Editing an antibody against a CPCC domain protein

The starting design is an antibody Fv that sits against a helix and neighbouring loops of its target, a cysteine-rich CPCC domain-containing protein from the Terrabacteria group.

Target: MTSPTSSTDPSGRQGYSCPSCGYLTLRARAMYEICQVCGWEDTGQGDEDADEYRGGPNRVTLTEARENFRAIGASEERLLGQVRPPKDSEIPDHGR

Starting design: VH: QVQLVQSGAEVKKPGASVKVSCKAFGYTFTKYAIHWVRQAPGQGLEWVGWIYAKSGYTNYAQKFQGRVTMTRDTSISTAYMELSRLRSDDTAVYYCARLVGRSMRYNDGAYWGQGTMVTVSS VL: DIQMTQSPSSVSASVGDRVTIACRASQSVSHKLNWYQQRPGKAPQLLIYAATNLQSGVPSRFSGSGSGTDFTLTINSLQPEDFATYYCQQGYGISYTFGGGTKLEIK

The two are predicted to dock like this:
């Protein structure tokens, strides 16, 4: 299981990387927080179980969510009207 | 090698419809969106919409809502754009393209078809 | 839709000149702005992605800058092959939009 990337914002809190889109949108891992950038609900899945459908709130596997985000900008197309671009504070040091 | 090959030129009368095809080569068609962009003679580029090849989900520019339909056939890696109720100002070269995705976190390149001239005249 | 305004609409310049082309968005598009070159009779070609990143194979005399609403394409030491039309395109929204284009002509 890989650890998420985190960063410190001006308030002193660290953000965790969303496993689907890679932006620092999560306050903690595996707390069922919905990433506002891609729409993935973080059930705790990561690289080791990315191909598994867990039957939770997401309708796709993590692998599928990653592919969808790369192609259309959301983990699932039904979420396109709800997601937003990342804030500057959510962008990892080298990612855009 | 990524390549997009479009159907040939079309001449149509006002009120008709046109359907342009775009066949993809050299990549996994279902992993990307196909965009459609047109260019009237002597004018700039105008985005028409995109279709996600995997699901068939579409998003159209507001100007074309109700007149454009984008589809695809994943078995032959081909995207289609149909424009209905044609009028003379629809005369343009229509391009299909695989553009840099909205995330821009990854750049898989940008690839354009050769263009399809659609002429609408009475 | 996010409006993209390019200026100037055309510019005349000589080989060796430095040219700057501006693009303004009607709202912030962060860094999600691309630049294209289009030669007459050809499809557009990507030059710059995500505001500042040079696409593979593009000469280093091309550079991009800006973020948010204001973006610039700069061409240093113009070459004969650079006389073309240039477009910006935002990829921030669900719908993409292009700028109106800037035609670069030989003086």
């Amino acid at each position: 299981m890989t650890s998420p990337t985190s960063s410190t914002d001006p308030s002193g809190r660290q953000g965790y990387s969303c496993p689907s889109c890679g932006y620092l949108t999560l306050r903690a891992r595996a707390m069922y927080e919905i990433c506002q950038v891609c729409g993935w609900e973080d059930t705790g899945q990561g690289d080791e179980d990315a191909d598994e459908y867990r039957g939770g709130p997401n309708r796709v596997t993590l692998t599928e969510a990653r592919e969808n985000f790369r192609a259309i900008g959301a983990s699932e197309e039904r979420l396109l009207g709800q997601v937003r671009p990342p804030k500057d504070s959510e962008i990892p040091d080298h990612g855009r | 090698q990524v390549q997009l090959v479009q159907s040939g030129a079309e001449v149509k009368k006002p009120g008709a419809s046109v359907k342009v095809s775009c066949k993809a080569f050299g990549y996994t068609f279902t992993k990307y969106a196909i965009h459609w962009v047109r260019q009237a003679p002597g004018q700039g580029l105008e985005w028409v919409g995109w279709i996600y090849a995997k699901s068939g989900y579409t998003n159209y520019a507001q100007k074309f809502q109700g007149r454009v339909t984008m589809t695809r056939d994943t078995s032959i890696s081909t995207a289609y754009m149909e424009l209905s109720r044609l009028r003379s100002d629809d005369t343009a070269v229509y391009y299909c393209a695989r553009l840099v995705g909205r995330s821009m976190r990854y750049n898989d390149g940008a690839y354009w078809g050769q263009g399809t001239m659609v002429t609408v005249s009475s | 839709d996010i409006q993209m305004t390019q200026s100037p609409s055309s510019v005349s310049a000589s080989v060796g000149d430095r040219v700057t082309i501006a693009c303004r968005a009607s709202q912030s598009v962060s860094h999600k702005l691309n630049w294209y070159q289009q030669r007459p009779g050809k499809a557009p070609q990507l030059l710059i992605y995500a505001a500042t990143n040079l696409q593979s194979g593009v000469p280093s005399r091309f550079s991009g800058s800006g973020s948010g609403t204001d973006f610039t394409l700069t061409i240093n030491s113009l070459q004969p092959e650079d006389f073309a039309t240039y477009y910006c395109q935002q990829g921030y929204g669900i719908s993409y939009t292009f700028g109106g284009g800037t035609k670069l002509e030989i003086k």

Every structure and binding effect here is computed, not measured. Antibody residues are marked VH or VL and numbered sequentially along each chain, not by an antibody scheme. Unmarked residues belong to the target.

In CDR-H2, VH Trp50, VH Tyr52 and VH Tyr57 cover a patch that includes Ala71, Ile72 and Leu80, while VH Lys54 forms a salt bridge with Glu67. CDR-H3 lies along the stretch from Phe69 to Gly73. In CDR-L3, VL Tyr92 meets Pro85 and VL Ile94 meets Leu80. Each step edits the working design, the best so far, and is judged against it.

What does VH Y106D do? The original tyrosine, in CDR-H3, rests against Arg70.

Prediction: a large gain, and this becomes the working design. The aspartate has no lasting target contact, but the interface rearranges. VH Tyr32 now lies against Arg70, and the backbones of VH Lys31 and VH Arg102 hydrogen-bond to that arginine, while some contacts with Phe69, Ile72 and Leu80 go. Removing the ring may let Arg70 settle among new partners, perhaps helped by the added negative charge.

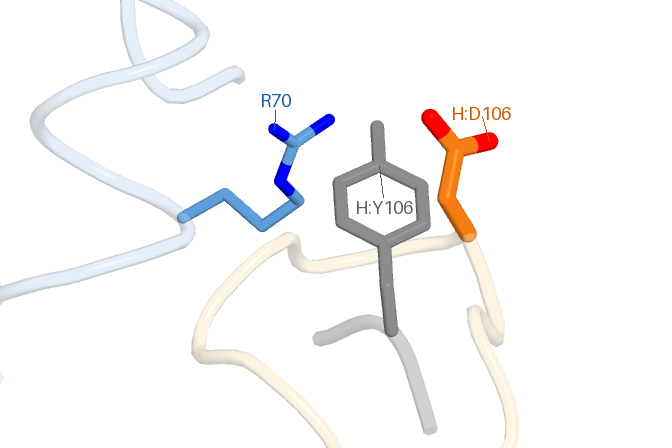
VH Y106D beside Arg70, with the old side chain gray, the new one orange and target residues blue. Each close-up shows one of several predicted models, with close polar atoms joined by dashes; the description keeps to bonds found in a majority of the models.

How does VH Y52M fare? This CDR-H2 tyrosine hydrogen-bonds to Asn68 and presses against Asn68, Ala71 and Ile72.

Prediction: binding is much weaker, so the tyrosine stays. The variant cannot be placed reliably on the target, leaving its contacts unknown. A flexible methionine probably cannot replace a flat ring tipped with a hydroxyl.

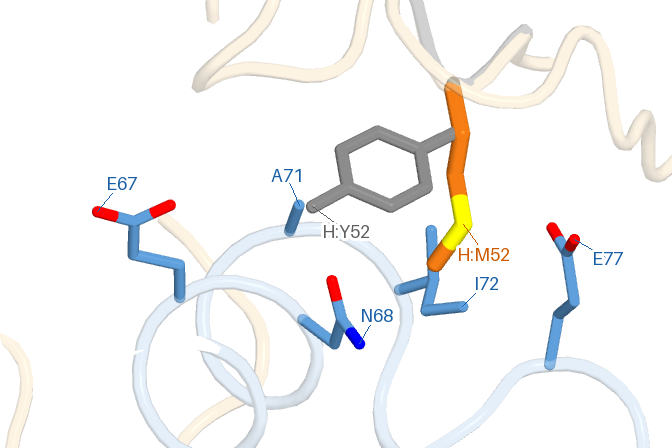
VH Y52M laid onto the earlier design's pose, with Glu67, Asn68, Ala71, Ile72 and Glu77.

What about VH K31D, in CDR-H1? The lysine lies along Glu67 and forms a salt bridge with it, while its backbone bonds to Arg70.

Prediction: a large loss, and the edit is dropped. The aspartate only grazes Arg70 and Ala71, and VH Lys54 loses its hydrogen bond to Asn68. Reversing the charge likely turns attraction to Glu67 into repulsion.

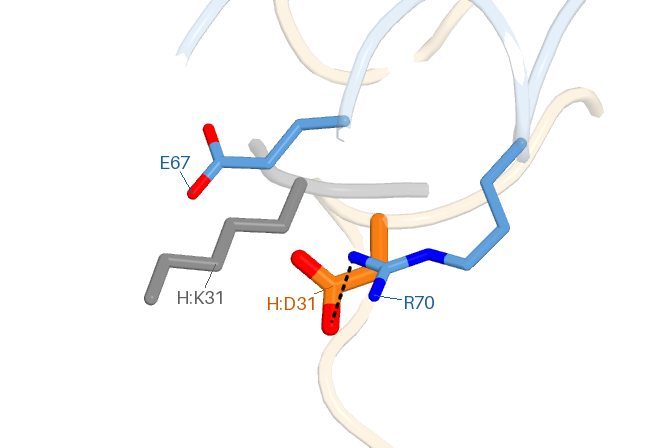
VH K31D with Glu67 and Arg70.

What follows from VH D108L? This CDR-H3 aspartate forms a salt bridge with Arg70.

Prediction: binding is weaker, and the aspartate is retained. Leucine finds no steady partner, and VH Arg102 loses a hydrogen bond to the Ala71 backbone. The likely cost is the missing negative charge beside Arg70.

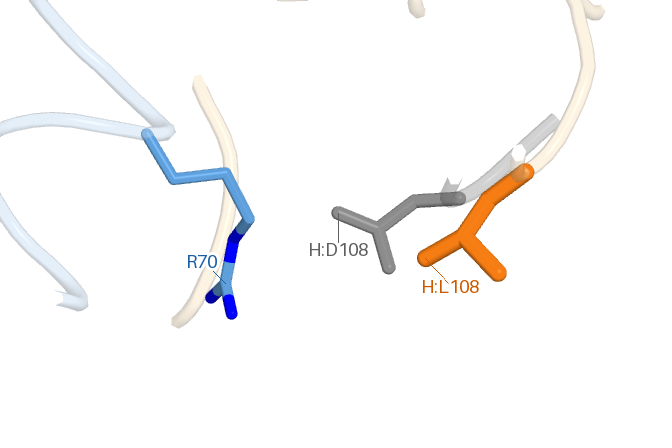
VH D108L beside Arg70.

Where does VH Y32T lead? Since the first step, this CDR-H1 ring has leaned on Arg70.

Prediction: a loss, so the working design stands. Threonine merely brushes Ala71, and the hydrogen bonds from VH Lys31 to Arg70 and from VH Arg102 to Ala71 disappear. An aromatic ring offers arginine a broad surface, which threonine seems too short to supply.

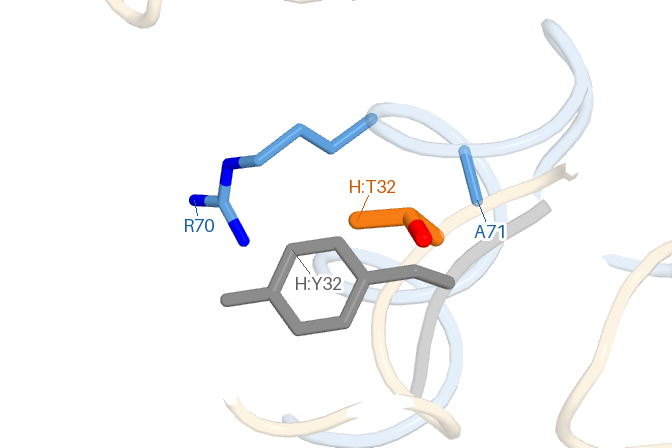
VH Y32T with Arg70 and Ala71.

Next door, what is the effect of VH A33T? The alanine is only just in reach of Ala71.

Prediction: binding is stronger, and the edit is carried forward. Threonine sits against Ala71, plausibly filling space that alanine leaves open. Farther off, VH Met104 gains contact with Gly95, and VH Arg105 with His94 and Gly95, while VL Ser28 loses a hydrogen bond to Asp88. Some of the benefit may therefore be indirect.

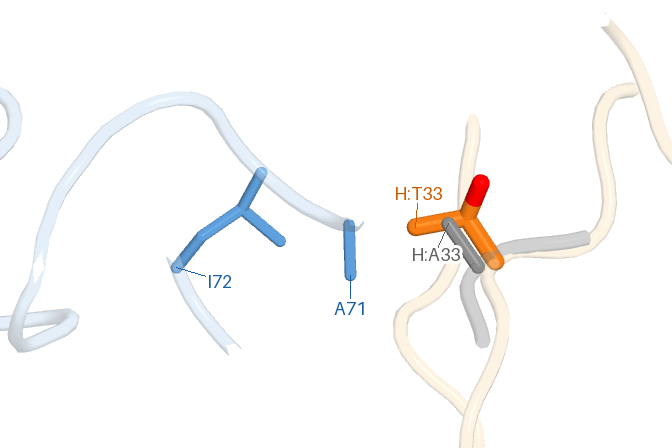
VH A33T with Ala71 and Ile72.

What happens with VL Y92A? This CDR-L3 tyrosine covers Pro85 and Pro86 and hydrogen-bonds to the Pro86 backbone.

Prediction: a gain, and the edit joins the working design. Alanine still touches Pro85. VL Ser30 takes over both the packing and the backbone bond at Pro86, and VL His31 gains a hydrogen bond to Tyr23. The smaller side chain appears to give CDR-L1 room to engage the target.

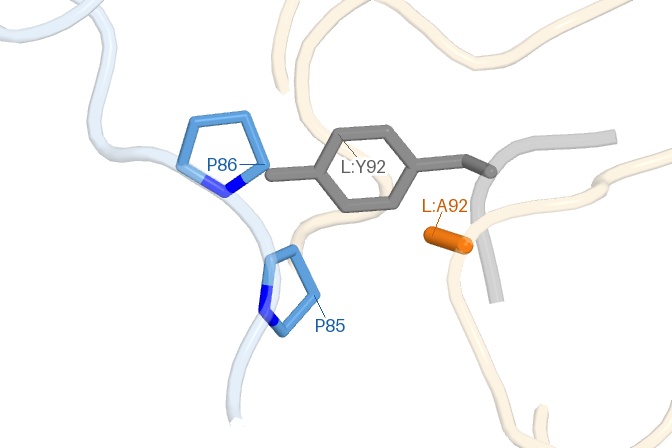
VL Y92A with Pro85 and Pro86.

How does VH Y57F compare? The tyrosine, in CDR-H2, lies across Glu77 and Leu80.

Prediction: essentially no change, so the tyrosine remains. Phenylalanine touches the same residues, which suggests that the hydroxyl adds little here.

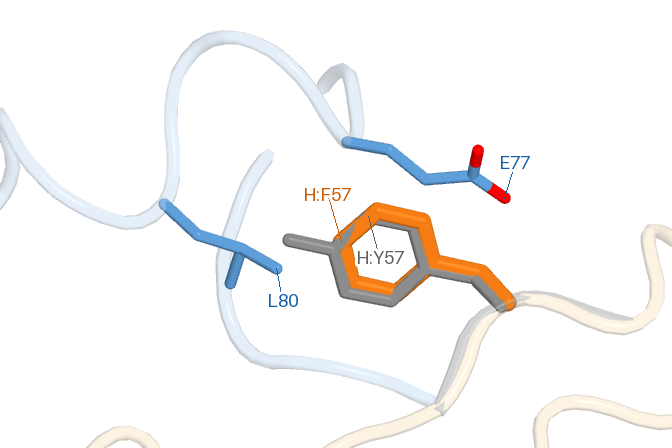
VH Y57F with Glu77 and Leu80.

What comes of VH G101R? This CDR-H3 glycine has only glancing contact with Arg70.

Prediction: binding is far weaker, and the glycine stays. The new arginine lies against Arg70, bringing like charges together. VH Lys31 and VH Tyr32 lose their hold on Arg70, and VH Lys31 also stops packing against Glu67. Repulsion and crowding may both contribute, and this step cannot separate them.

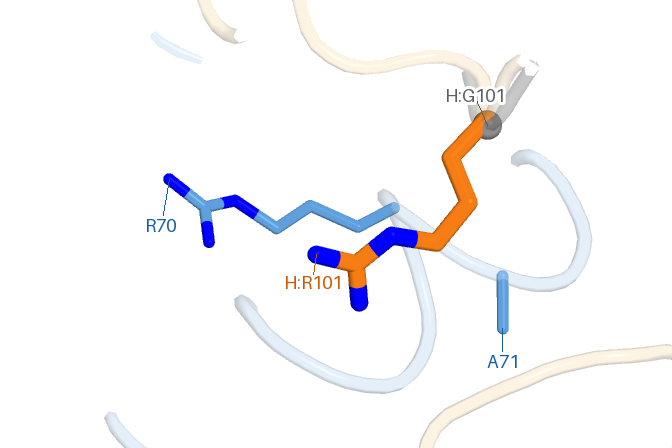
VH G101R with Arg70 and Ala71.

What does VH D108W bring? In the current working design, the aspartate only skims Arg70.

Prediction: a loss, and the edit is set aside. Tryptophan packs against Arg70 and Ala71, and VH Asp106 also reaches Arg70, but VL Lys32 loses its hydrogen bond to Tyr23. Leucine falls short here too, so a small acidic residue near Arg70 seems worth more than hydrophobic bulk, even without a steady salt bridge.

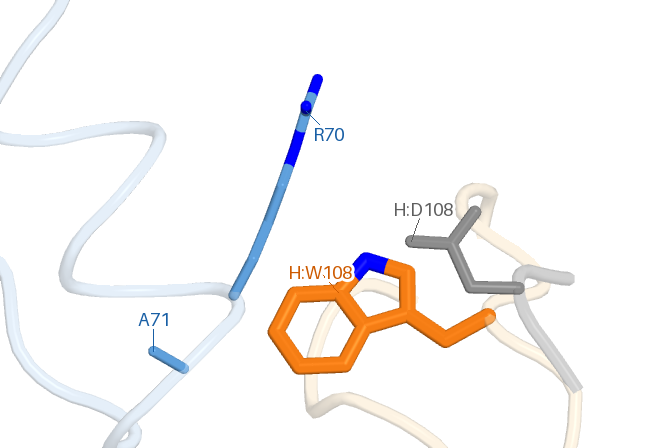
VH D108W with Arg70 and Ala71.

What about VH K54R? This CDR-H2 lysine makes a salt bridge to Glu67 and a hydrogen bond to Asn68.

Prediction: binding is about the same, and the lysine is kept. Arginine reproduces both interactions, though VH Lys31 no longer rests on Glu67. Either long, positive side chain appears to serve.

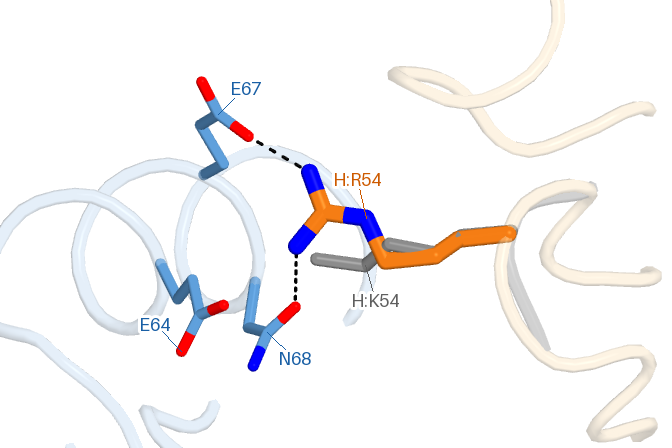
VH K54R with Glu64, Glu67 and Asn68.

How does VH Y57N turn out? It exchanges the ring over Glu77 and Leu80 for a small amide.

Prediction: no real difference, leaving the working design as it is. Asparagine touches Glu77 and hydrogen-bonds to it but gives up Leu80. Elsewhere, VH Asp108 regains its salt bridge with Arg70, and VL Lys32 settles against Tyr23 and Pro86. These additions may offset the lost packing.

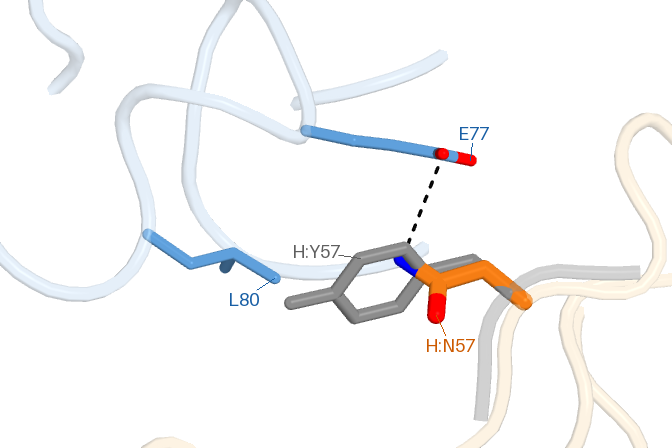
VH Y57N with Glu77 and Leu80.

Where does VH M104N take the design? This CDR-H3 methionine nestles among Gly22, Tyr23, Pro92 and Gly95.

Prediction: a large loss, so methionine keeps its place. Asparagine makes no stable contact, and the hydrogen bond from VL His31 to Tyr23 goes. The long, nonpolar methionine spans parts of the target that are distant in sequence, which a short, polar amide probably cannot do.

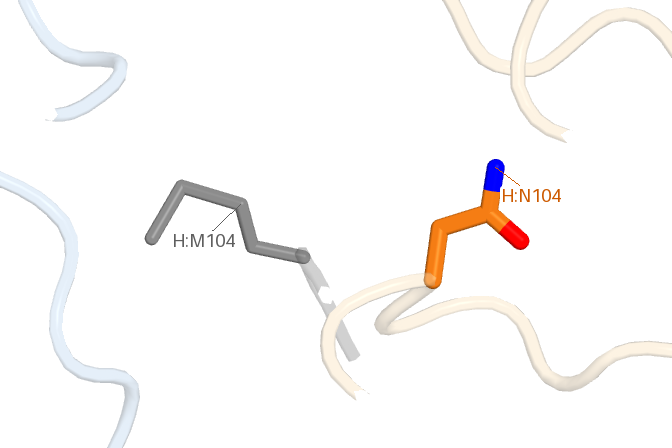
VH M104N, with the earlier binder laid onto the new pose.

What is the result of VH Y52L? This step returns to the tyrosine that bonds to Asn68 and covers it along with Ala71 and Ile72.

Prediction: binding is weaker, and the edit is discarded. Leucine holds only Ile72. The salt bridge from VH Lys54 to Glu67 is lost, as is the bond from VL Lys32 to Tyr23. Together with the methionine variant, this suggests that hydrophobicity alone is not enough here.

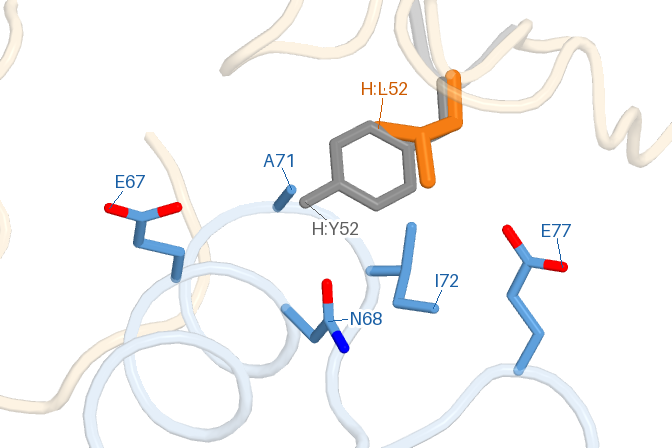
VH Y52L with Glu67, Asn68, Ala71, Ile72 and Glu77.

How does VH R102L play out? This CDR-H3 arginine runs along Arg70, Ile72 and Gly73, with a backbone-to-backbone hydrogen bond to Arg70.

Prediction: a large loss, and the arginine stays. Leucine preserves the backbone bond and the contacts with Ile72 and Gly73, but packs against Phe69 in place of Arg70, which VH Asp108 now touches. So modest a change in contacts does not explain the size of the loss.

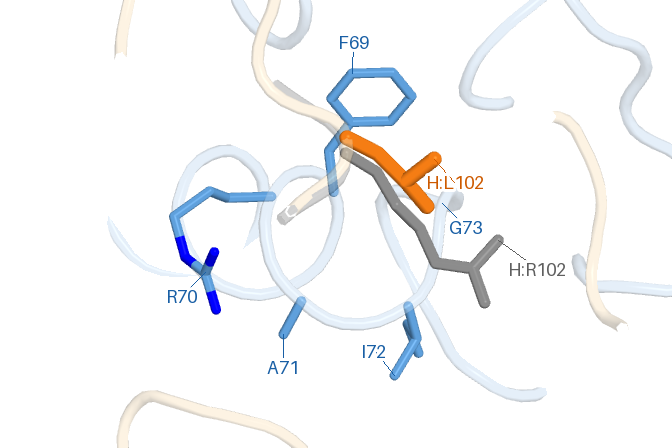
VH R102L with Phe69, Arg70, Ala71, Ile72 and Gly73.

What does VH Y57M do? A flexible side chain replaces the tyrosine that rests on Glu77 and Leu80.

Prediction: binding is roughly unchanged, and the edit is not adopted. Methionine reaches both residues. As with asparagine, VH Asp108 pairs with Arg70 and VL Lys32 lies against Tyr23 and Pro86. The position seems not to need a ring.

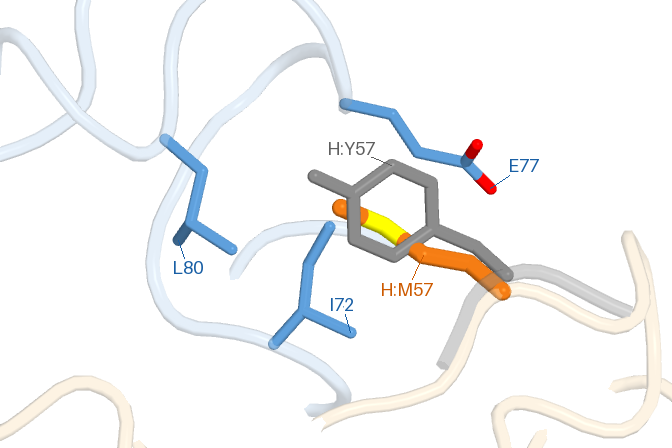
VH Y57M with Ile72, Glu77 and Leu80.

The best design in the series is VH Y106D + VH A33T + VL Y92A. Its predicted binding is much stronger than the starting design's, and its interface is modelled with confidence.

Final design: VH: QVQLVQSGAEVKKPGASVKVSCKAFGYTFTKYTIHWVRQAPGQGLEWVGWIYAKSGYTNYAQKFQGRVTMTRDTSISTAYMELSRLRSDDTAVYYCARLVGRSMRDNDGAYWGQGTMVTVSS VL: DIQMTQSPSSVSASVGDRVTIACRASQSVSHKLNWYQQRPGKAPQLLIYAATNLQSGVPSRFSGSGSGTDFTLTINSLQPEDFATYYCQQGAGISYTFGGGTKLEIK

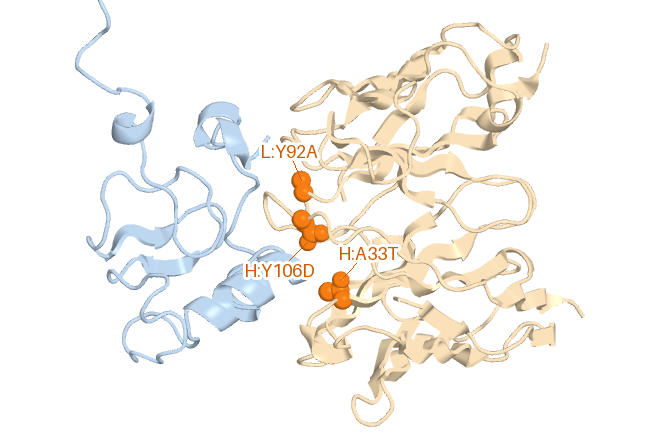
The whole final complex, with the target pale blue, the antibody pale orange and side chains that differ from the start as orange spheres.

Against this target, the predictions favor a close fit along the helix from Glu67 to Ile72. That means positive side chains facing Glu67, with lysine at VH 31 and lysine or arginine at VH 54. It also means tyrosine at VH 52 to bond with Asn68 and cover Ala71 and Ile72, and threonine at VH 33 against Ala71. Around Arg70, they favor the ring of VH Tyr32, arginine at VH 102, glycine at VH 101, and aspartates at VH 106 and VH 108.

Beyond the helix, they favor a long, nonpolar methionine at VH 104 near Tyr23 and Pro92, and a small residue at VL 92, which seems to let CDR-L1 reach Pro86 and Tyr23. VH 57 is permissive, accepting aromatic, amide and flexible nonpolar side chains. The predictions argue against an acid at VH 31, a bulky positive residue at VH 101, large hydrophobic residues at VH 108, and giving up the rings at VH 32 and VH 52 or the long side chains at VH 102 and VH 104.